# Phosphoesterase and a nanobody: reading an interface swap by swap

The target is a phosphoesterase from Bacillota.

Target sequence: MRIIVASDSHGHNEILDTIYDQHPEASLFLHCGDLCDDPRNYPNWLFVLGNNDFWGEFPNRRILSVGTHRLFMEHSHRCSFFHREDDLVRLAKGHACDIVCFGHTHRSYIEKRKGVFLLNPGSTWMSRDGNPPSYAILDVDTSISAQIVFLDQ

Starting nanobody, the first working design, numbered sequentially along the chain: QVQLQESGGGLVQAGGSLRLSCTASGRLFSKSTMGWFRQAPGKDREFVAAITWSGDVTDNAGSVKGRFTISRDNAKNTVYLQMNSLKPEDTAVYYCAASRGRSWDYEEYVDYWGQGTQVTVSS

This is the structural model for those sequences.
């Protein structure tokens, strides 16, 4: 199963339609927050609340059953700056989740930590890690894998 | 044309269980999301659960998480809602829903509604 994960588009949201059109194989489209627009304009994406989201109704987090796995999605703006990933692992385990999708930092990130697969797709608008803007492809089968897709040419 | 028919509602004691079924007549799109909403008297209709066409992804509202399980049998064009540990607060009319889109967050994404089935949980 393929899931597309984006985040932190900050009102530059035409890219979400472009990504959707490029992935007819994907079963699910997740956005980890800071859409900065009304989510009702994006009927193919699932959202969580980012710290700059003021337009519309967003859940603070999502917990999805994905095959035999469970996925936790939260923007992470309320996590500790220095312990963000440990905070996310703790929250995920508290909800029996083994996958975490998060945003906020504008830095793409893939790590398995204490049995939890952590994924930040980066920002589709502005990266803070010296790389181009990005999103991610998350493949969930018996195992979990992800790849970062850079948007600049 | 798609029509959705719910069944399995009724009266049940608190702590009991009930299984709702929703059978689609006509053709469903292969990538249609199916789900359940509910409406208690005097309240707005609220999301309960959703399942993707493949059955691989499910979502539940926080108020029913751990108690309700959504599943589907695509050979029968049927979606089920297994409701365990029922509470009086679960009393509502339950509506089956189908959407061609990939999101289930808003009622305006729903393309097809069932007529509803009453669930009543007595204390």
């Amino acid at each position: 199963m393929r899931i597309i994960v984006a985040s932190d588009s900050h009102g530059h949201n035409e890219i979400l339609d472009t990504i959707y059109d490029q992935h007819p194989e994907a079963s699910l489209f997740l956005h980890c927050g800071d859409l900065c627009d009304d989510p009702r304009n994006y009927p193919n994406w699932l959202f969580v609340l980012g710290n700059n989201d003021f337009w519309g109704e967003f859940p603070n987090r999502r917990i999805l059953s994905v095959g035999t796995h469970r996925l936790f999605m939260e923007h992470s703006h309320r996590c500790s700056f220095f312990h963000r990933e440990d905070d996310l692992v703790r929250l995920a385990k508290g909800h029996a989740c083994d996958i975490v999708c998060f945003g906020h930092t504008h830095r793409s990130y893939i790590e398995k930590r204490k049995g939890v697969f952590l994924l930040n797709p980066g920002s589709t608008w502005m990266s803070r890690d010296g790389n181009p803007p990005s999103y991610a492809i998350l493949d969930v089968d018996t195992s979990i894998s992800a790849q970062i897709v850079f948007l600049d040419q | 044309q798609v029509q959705l028919q719910e069944s399995g509602g009724g009266l049940v004691q608190a702590g009991g269980s009930l299984r709702l079924s929703c059978t689609a007549s006509g053709r469903l799109f292969s990538k249609s999301t199916m789900g359940w909403f509910r409406q208690a008297p005097g309240k707005d209709r609220e999301f309960v659960a959703a399942i993707t066409w493949s059955g691989d992804v499910t979502d539940n509202a926080g108020s029913v998480k751990g108690r309700f399980t959504i599943s589907r049998d695509n050979a029968k064009n049927t979606v089920y809602l297994q409701m365990n540990s029922l509470k009086p607060e679960d009393t509502a009319v339950y509506y089956c829903a189908a959407s061609r889109g990939r999101s289930w967050d808003y009622e305006e994404y729903v393309d097809y509604w069932g007529q509803g089935t009453q669930v009543t949980v007595s204390s």

No laboratory measurements stand behind this guide: the structures and the effects on binding are all computed predictions.

## CDR2 beside Arg62

Problem: Two swaps arrive together, K31T in the binder's CDR1 and D59L in its CDR2. Is the pair a favourable change for binding the target?

Solution: No, K31T with D59L is predicted to be strongly unfavourable, and the working design stays as it is. Before the swaps, binder Asp59 forms a salt bridge with target Arg62 and rests against target Leu64, while binder Lys31 only grazes target Pro24. Afterwards the model finds no dependable placement for the binder. Leucine carries no charge to pair with Arg62, which probably matters, but the two swaps are not separated here.

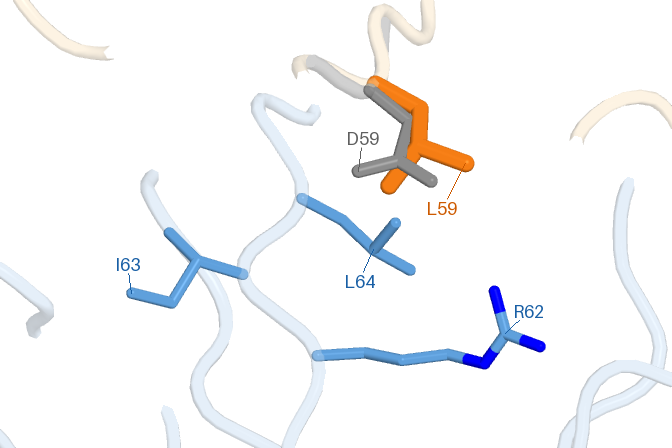
Close-up of D59L with target residues Arg62, Ile63 and Leu64; the old side chain is gray, the new one orange and the target blue. Dashes in these pictures mark polar contacts in a single prediction; the text goes by what most predictions agree on, which may be fewer bonds.

Problem: The same CDR2 position now takes a longer acid, D59E. Would this swap disrupt binding to the target?

Solution: No, D59E is predicted to enhance binding, and it joins the working design. Binder Glu59 keeps both of Asp59's contacts, the salt bridge with target Arg62 and the packing against target Leu64. The contact list alone does not explain the gain; the extra length of glutamate may simply suit this spot while preserving the negative charge.

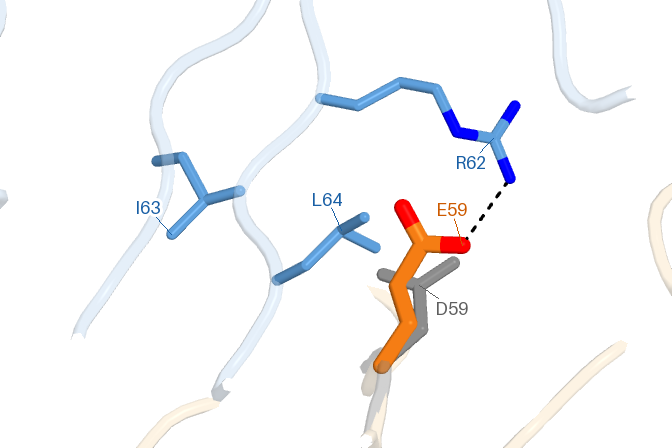
Close-up of D59E with target residues Arg62, Ile63 and Leu64.

## CDR3 at Arg40 and the leucines

Problem: E108H replaces an acid with histidine late in the binder's CDR3. Does it leave the binder binding the target better or worse than the working design?

Solution: Neither; with E108H, predicted binding looks about equal, and the swap is not carried forward. Binder Glu108 makes a salt bridge with target Arg40. His108 gives that up, but its side chain hydrogen-bonds to the backbone of the same arginine. One polar contact probably makes up for the other.

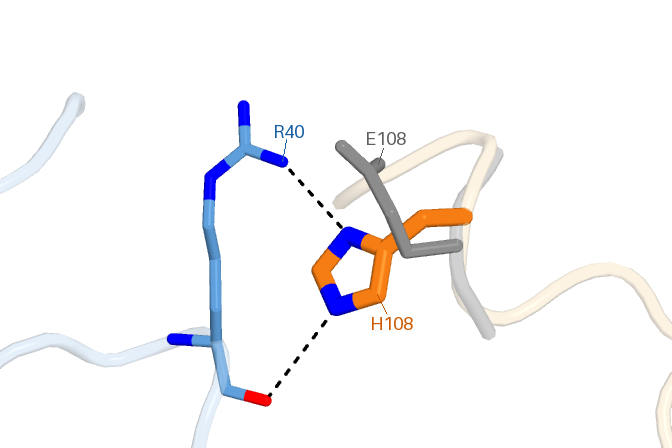
Close-up of E108H with target residue Arg40.

Problem: W104R puts a charged side chain in the middle of CDR3. For binding to the target, is this variant an upgrade or a downgrade?

Solution: W104R is a downgrade, and a large one by prediction, so the working design keeps Trp104. That binder tryptophan packs against target Leu28 and Leu46. With arginine, the model no longer settles on a trustworthy pose. A likely reason is that a charged side chain is a poor replacement for a broad aromatic one beside two greasy leucines.

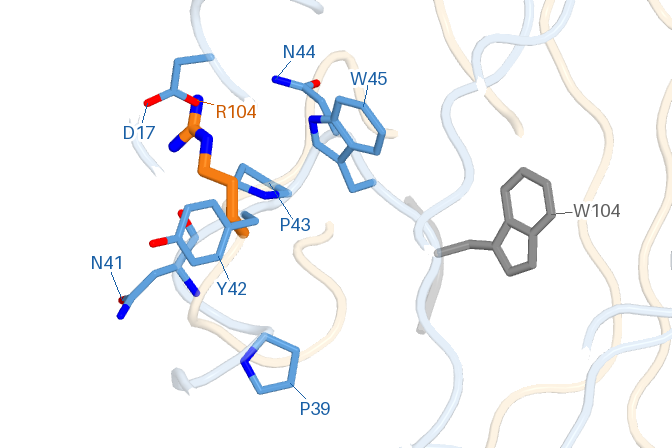
Close-up of W104R, laid onto the earlier design's pose, with target residues Asp17, Pro39, Asn41, Tyr42, Pro43, Asn44 and Trp45.

## The CDR2 strand contacts and Arg40 again

Problem: T58V exchanges a hydroxyl for a methyl group in CDR2. Is it a favourable change for binding the target?

Solution: T58V is predicted to be neutral, neither favourable nor harmful, and the working design is unchanged. The contact between binder residue 58 and target Ser65 is a hydrogen bond from backbone to backbone, and it persists. Valine is close to threonine in size, which probably explains why so little changes overall. Small shifts do appear elsewhere: binder Val57 trades target Val66 for Leu28, Arg102 loses a backbone hydrogen bond to target Asn44, and Tyr109 gains side-chain hydrogen bonds to the backbones of target Arg40 and Asn41.

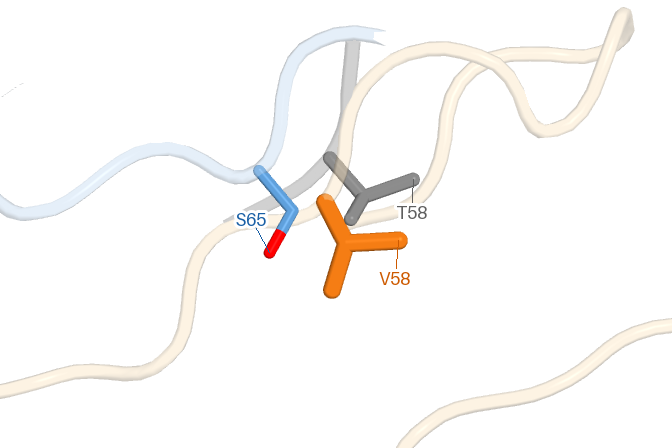
Close-up of T58V with target residue Ser65.

Problem: E108D shortens the CDR3 acid but keeps its charge. Would it disrupt binding to the target?

Solution: No, predicted binding looks undisturbed by E108D, though it is no better either, so Glu108 stays. Binder Asp108 still forms the salt bridge with target Arg40. The shared negative charge is the likely reason the two acids come out level.

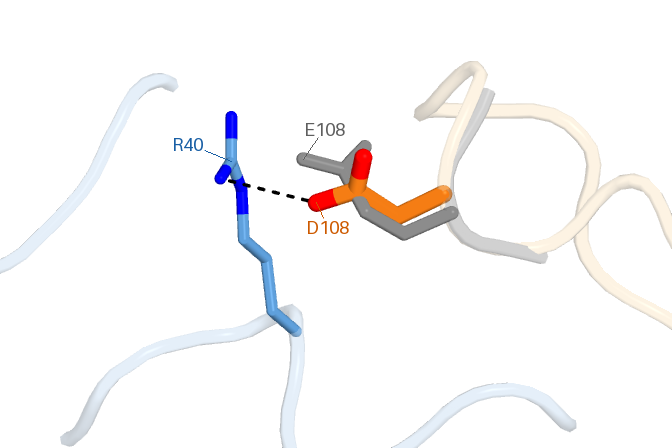
Close-up of E108D with target residue Arg40.

Problem: D56L turns a charged CDR2 residue into a greasy one. Does the binder now bind the target better or worse than the working design?

Solution: Neither; D56L is predicted to bind about equally well, and it is not adopted. Binder residue 56 packs against target Met1 and shares a backbone-to-backbone hydrogen bond with target Gly67, and both contacts survive. Leucine can plausibly rest against methionine as well as aspartate does, and the backbone bond does not rely on the side chain.

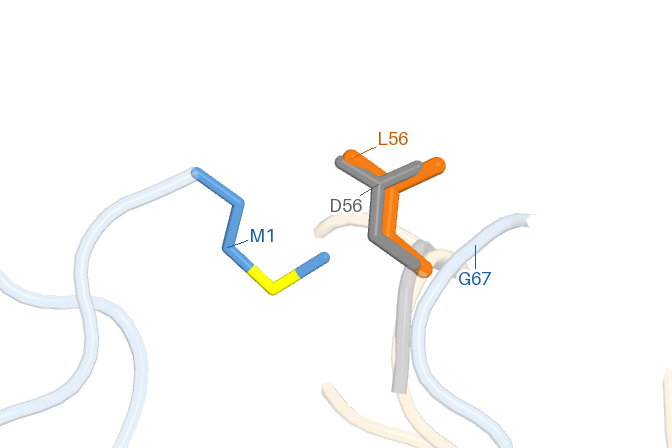
Close-up of D56L with target residues Met1 and Gly67.

Problem: D56E tries the longer acid at the same place. Is this variant an upgrade or a downgrade for binding to the target?

Solution: D56E is predicted to be an upgrade, and it enters the working design alongside Glu59. The contacts of residue 56 itself, with target Met1 and Gly67, read the same as before. New ones appear in CDR3: the side chains of binder Ser103 and Tyr109 hydrogen-bond to the backbones of target Pro43 and Tyr42, and Glu108 now also packs on target Arg40. How a CDR2 swap would bring these about is not clear from the contacts.

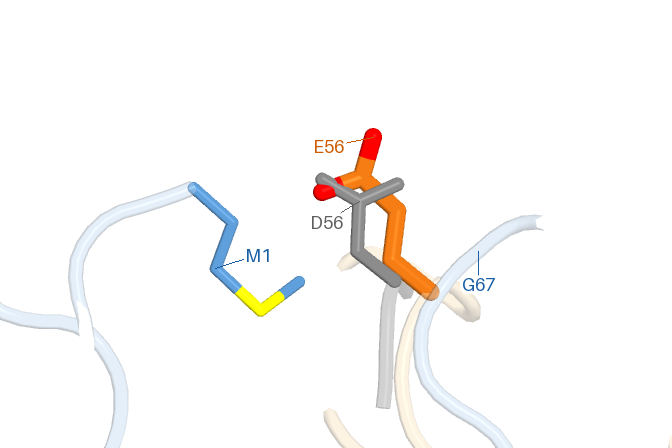
Close-up of D56E with target residues Met1 and Gly67.

## The acids and the tip of CDR3

Problem: D105K and E108A come together, removing two CDR3 acids and adding a positive charge. Is the pair favourable for binding the target?

Solution: No, D105K with E108A is predicted to be highly unfavourable, and the working design stands. In that design, binder Asp105 has a salt bridge with target Arg62, and Glu108 has one with target Arg40. The variant yields no reliable pose. Lysine would bring like charge towards Arg62 and alanine has nothing to pair with Arg40, so both may hurt, but the round cannot divide the blame.

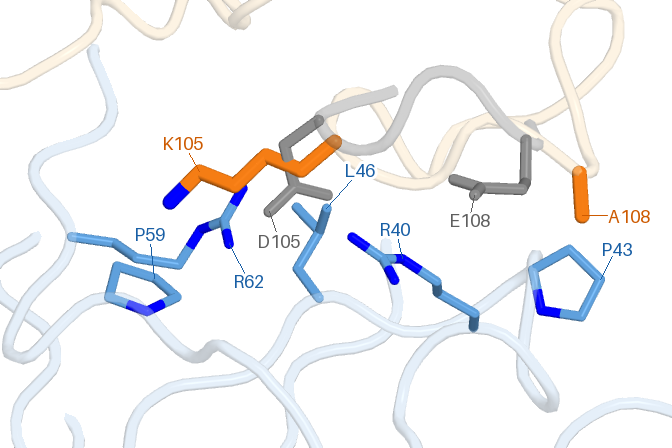
Close-up of D105K and E108A, laid onto the earlier design's pose, with target residues Arg40, Pro43, Leu46, Pro59 and Arg62.

Problem: E108S leaves a short polar side chain in place of the acid. Would it disrupt binding to the target?

Solution: Yes, binding is predicted to be disrupted by E108S, and Glu108 is kept. The salt bridge and the packing on target Arg40 both go, since Ser108 hardly reaches that residue. Serine is probably too short, and it has no charge. Nearby, binder Ser103 loses its side-chain bond to the backbone of target Pro43, and Tyr109 loses its contacts with target Tyr42.

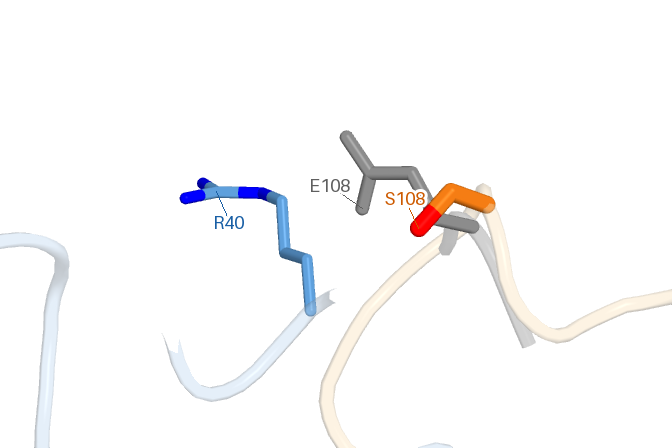
Close-up of E108S with target residue Arg40.

Problem: S103R and Y106D change two CDR3 residues at once. Do they leave the binder binding the target better or worse than the working design?

Solution: Much worse, by prediction, with S103R and Y106D together; neither is carried forward. Binder Arg103 gains packing on target Pro39 and a side-chain bond to its backbone, but gives up side-chain bonds to the backbones of target Pro43 and Trp45. Asp106 gains a salt bridge with target Arg40, yet loses Tyr106's packing on Pro39 and Arg40 and its bond to the backbone of target Glu57. Losing the large aromatic ring may cost more than the new charge pair returns, but the swaps are not tested apart.

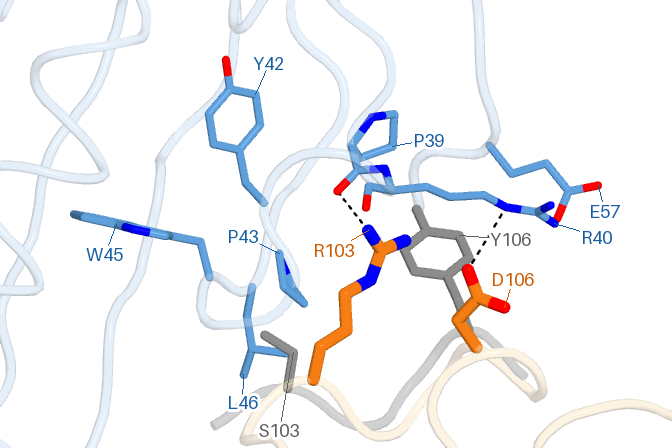
Close-up of S103R and Y106D with target residues Pro39, Arg40, Tyr42, Pro43, Trp45, Leu46 and Glu57.

## Ser65, Arg40 and the loop at Pro43

Problem: T58L returns to CDR2 with a bulkier greasy residue. For binding to the target, is it an upgrade or a downgrade?

Solution: T58L is a severe downgrade by prediction, and Thr58 remains. The backbone pairing with target Ser65 can no longer be read, because the model gives no confident placement. Valine, nearly threonine's size, is tolerated here, so the likely problem is leucine's extra bulk rather than its greasiness.

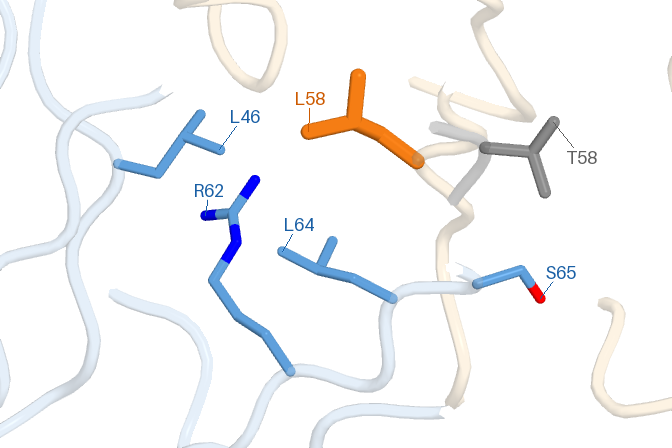
Close-up of T58L, laid onto the earlier design's pose, with target residues Leu46, Arg62, Leu64 and Ser65.

Problem: E108F offers an aromatic ring where the CDR3 acid sits. Is it a favourable change for binding the target?

Solution: No, E108F is predicted to be unfavourable, and the working design keeps its acid. Binder Phe108 still packs on target Arg40, but it cannot form the salt bridge. Packing without a polar or charged partner is probably not enough for this arginine. Binder Tyr106 also loses its packing on Arg40, and Tyr109 its contacts with target Tyr42, while Arg102 gains a side-chain bond to the backbone of target Ser27.

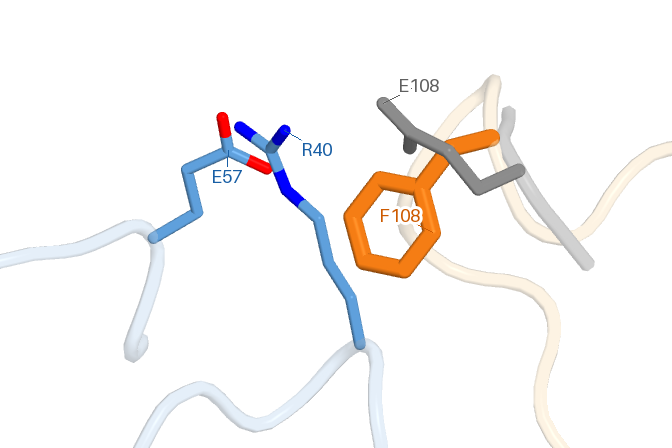
Close-up of E108F with target residues Arg40 and Glu57.

Problem: T52L in CDR2 and G101R in CDR3 come as a pair. Would they disrupt binding to the target?

Solution: No, T52L with G101R is predicted to enhance binding, and both swaps join the working design. Binder Thr52 has no steady contact and Gly101 only skims target Asn44; their replacements pack on target Ser27 and Pro43 respectively. Larger side chains that reach the target are a plausible source of the gain, which comes despite the loss of binder Ser103's side-chain bond to Pro43 and Tyr109's contacts with Tyr42. Which swap matters more is unknown.

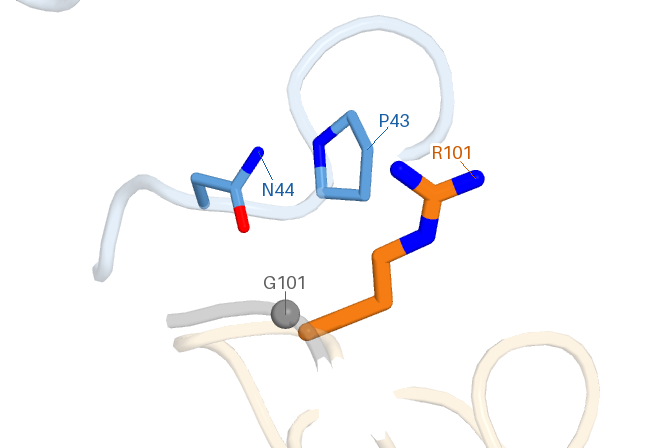
Close-up of G101R with target residues Pro43 and Asn44.

## The heart of CDR3

Problem: D105Y swaps a CDR3 acid for a large aromatic. Is the binder left binding the target better or worse than the working design?

Solution: Far worse, according to the prediction for D105Y, so Asp105 stays. The salt bridge with target Arg62 disappears, and binder Tyr105 has only a marginal contact with that residue. Tyrosine has no negative charge to offer the arginine, and its bulk may not help either.

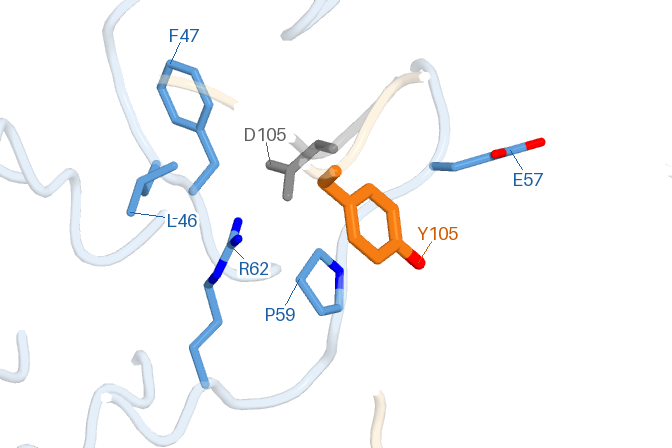
Close-up of D105Y with target residues Leu46, Phe47, Glu57, Pro59 and Arg62.

Problem: D105N keeps nearly the same size at that position but drops the charge. Is this variant an upgrade or a downgrade for binding to the target?

Solution: D105N is a predicted downgrade, though a milder one than D105Y, and it is not adopted. Binder Asn105 still hydrogen-bonds to target Arg62, but the salt bridge is gone. With size so nearly matched, the missing charge is the likeliest cause. Binder Val57 also loses its packing on target Leu28.

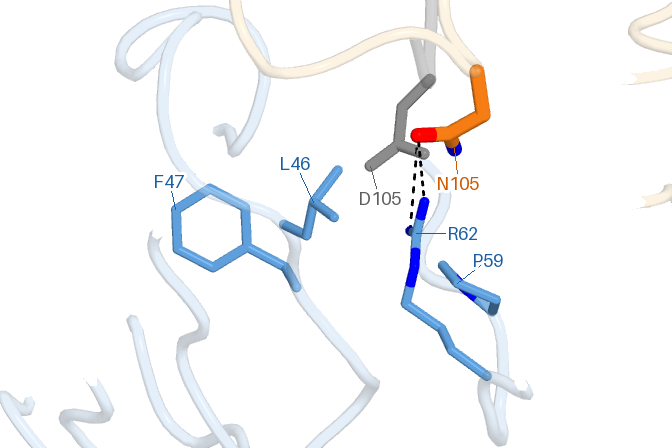
Close-up of D105N with target residues Leu46, Phe47, Pro59 and Arg62.

Problem: R102V replaces a long charged CDR3 residue with a small greasy one. Is it favourable for binding the target?

Solution: No, R102V is predicted to be very unfavourable, and Arg102 is retained. That binder arginine packs on target Tyr20, Phe29 and Asn44, its side chain hydrogen-bonds to the backbone of target Ala26, and its own backbone bonds to Asn44. Val102 has only packing on target Leu46 to show in return. Valine is probably too short and too nonpolar to replace so many contacts.

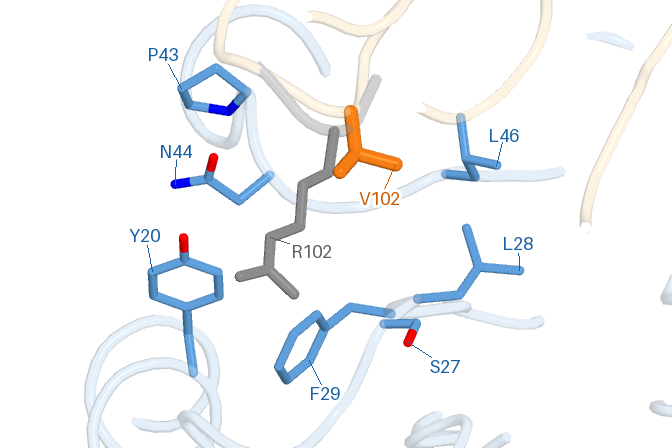
Close-up of R102V with target residues Tyr20, Ser27, Leu28, Phe29, Pro43, Asn44 and Leu46.

Problem: W104Y keeps an aromatic ring at the centre of CDR3 but makes it smaller. Would it disrupt binding to the target?

Solution: Yes, W104Y is predicted to disrupt binding, though less than W104R does, and Trp104 stays. Both the old and new residues are listed as packing on target Leu46, so the contacts do not show the difference. Tyrosine's smaller, more polar side chain probably covers the leucine less well.

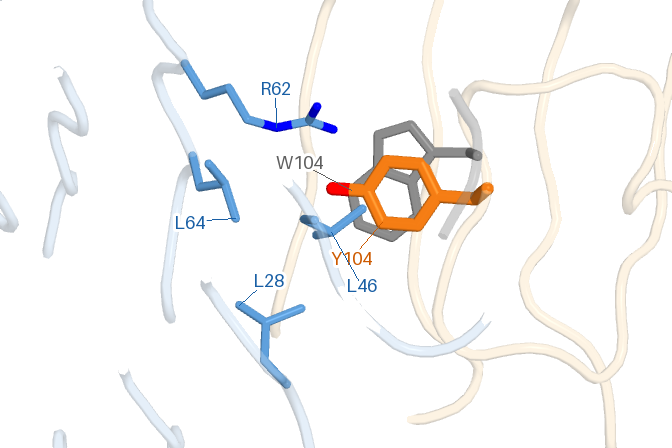
Close-up of W104Y with target residues Leu28, Leu46, Arg62 and Leu64.

## The resulting design

The overall best is the working design carrying T52L, D56E, D59E and G101R. It is predicted to bind far better than the starting nanobody, with a confidently modelled interface.

Final nanobody sequence: QVQLQESGGGLVQAGGSLRLSCTASGRLFSKSTMGWFRQAPGKDREFVAAILWSGEVTENAGSVKGRFTISRDNAKNTVYLQMNSLKPEDTAVYYCAASRRRSWDYEEYVDYWGQGTQVTVSS

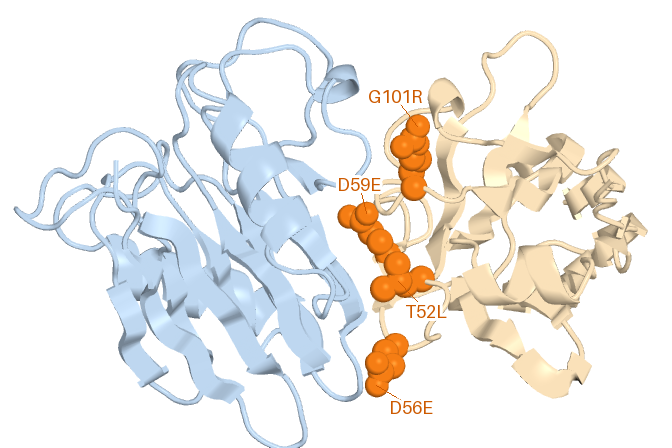
The whole final complex, with the target pale blue, the binder pale orange and the side chains that differ from the start as orange spheres.

## What this target wants from a binder

The predictions favor acids facing the target's arginines. At binder position 59, glutamate beats aspartate beside Arg62. At 105, aspartate is best of those tried: asparagine keeps a hydrogen bond to Arg62 but falls short, and tyrosine does far worse. At 108, opposite Arg40, glutamate, aspartate and histidine come out level, whereas serine and phenylalanine lose ground.

The centre of CDR3 needs large side chains with the right character. Position 102 favors arginine over valine, and 104 favors tryptophan over tyrosine, with arginine much worse. Position 58 wants something compact, threonine or valine but not leucine, so that its backbone can pair with Ser65. Position 56 is more forgiving, and glutamate's edge there remains unexplained.

Some lessons stay joint. Leu52 and Arg101 help as a pair, while changing Ser103 and Tyr106 together is costly, so leaving those two alone is the cautious choice. Above all, the predictions advise against removing negative charge near Arg62, placing charge against the leucines, or adding bulk beside Ser65. Whether any of these designs really binds remains to be measured.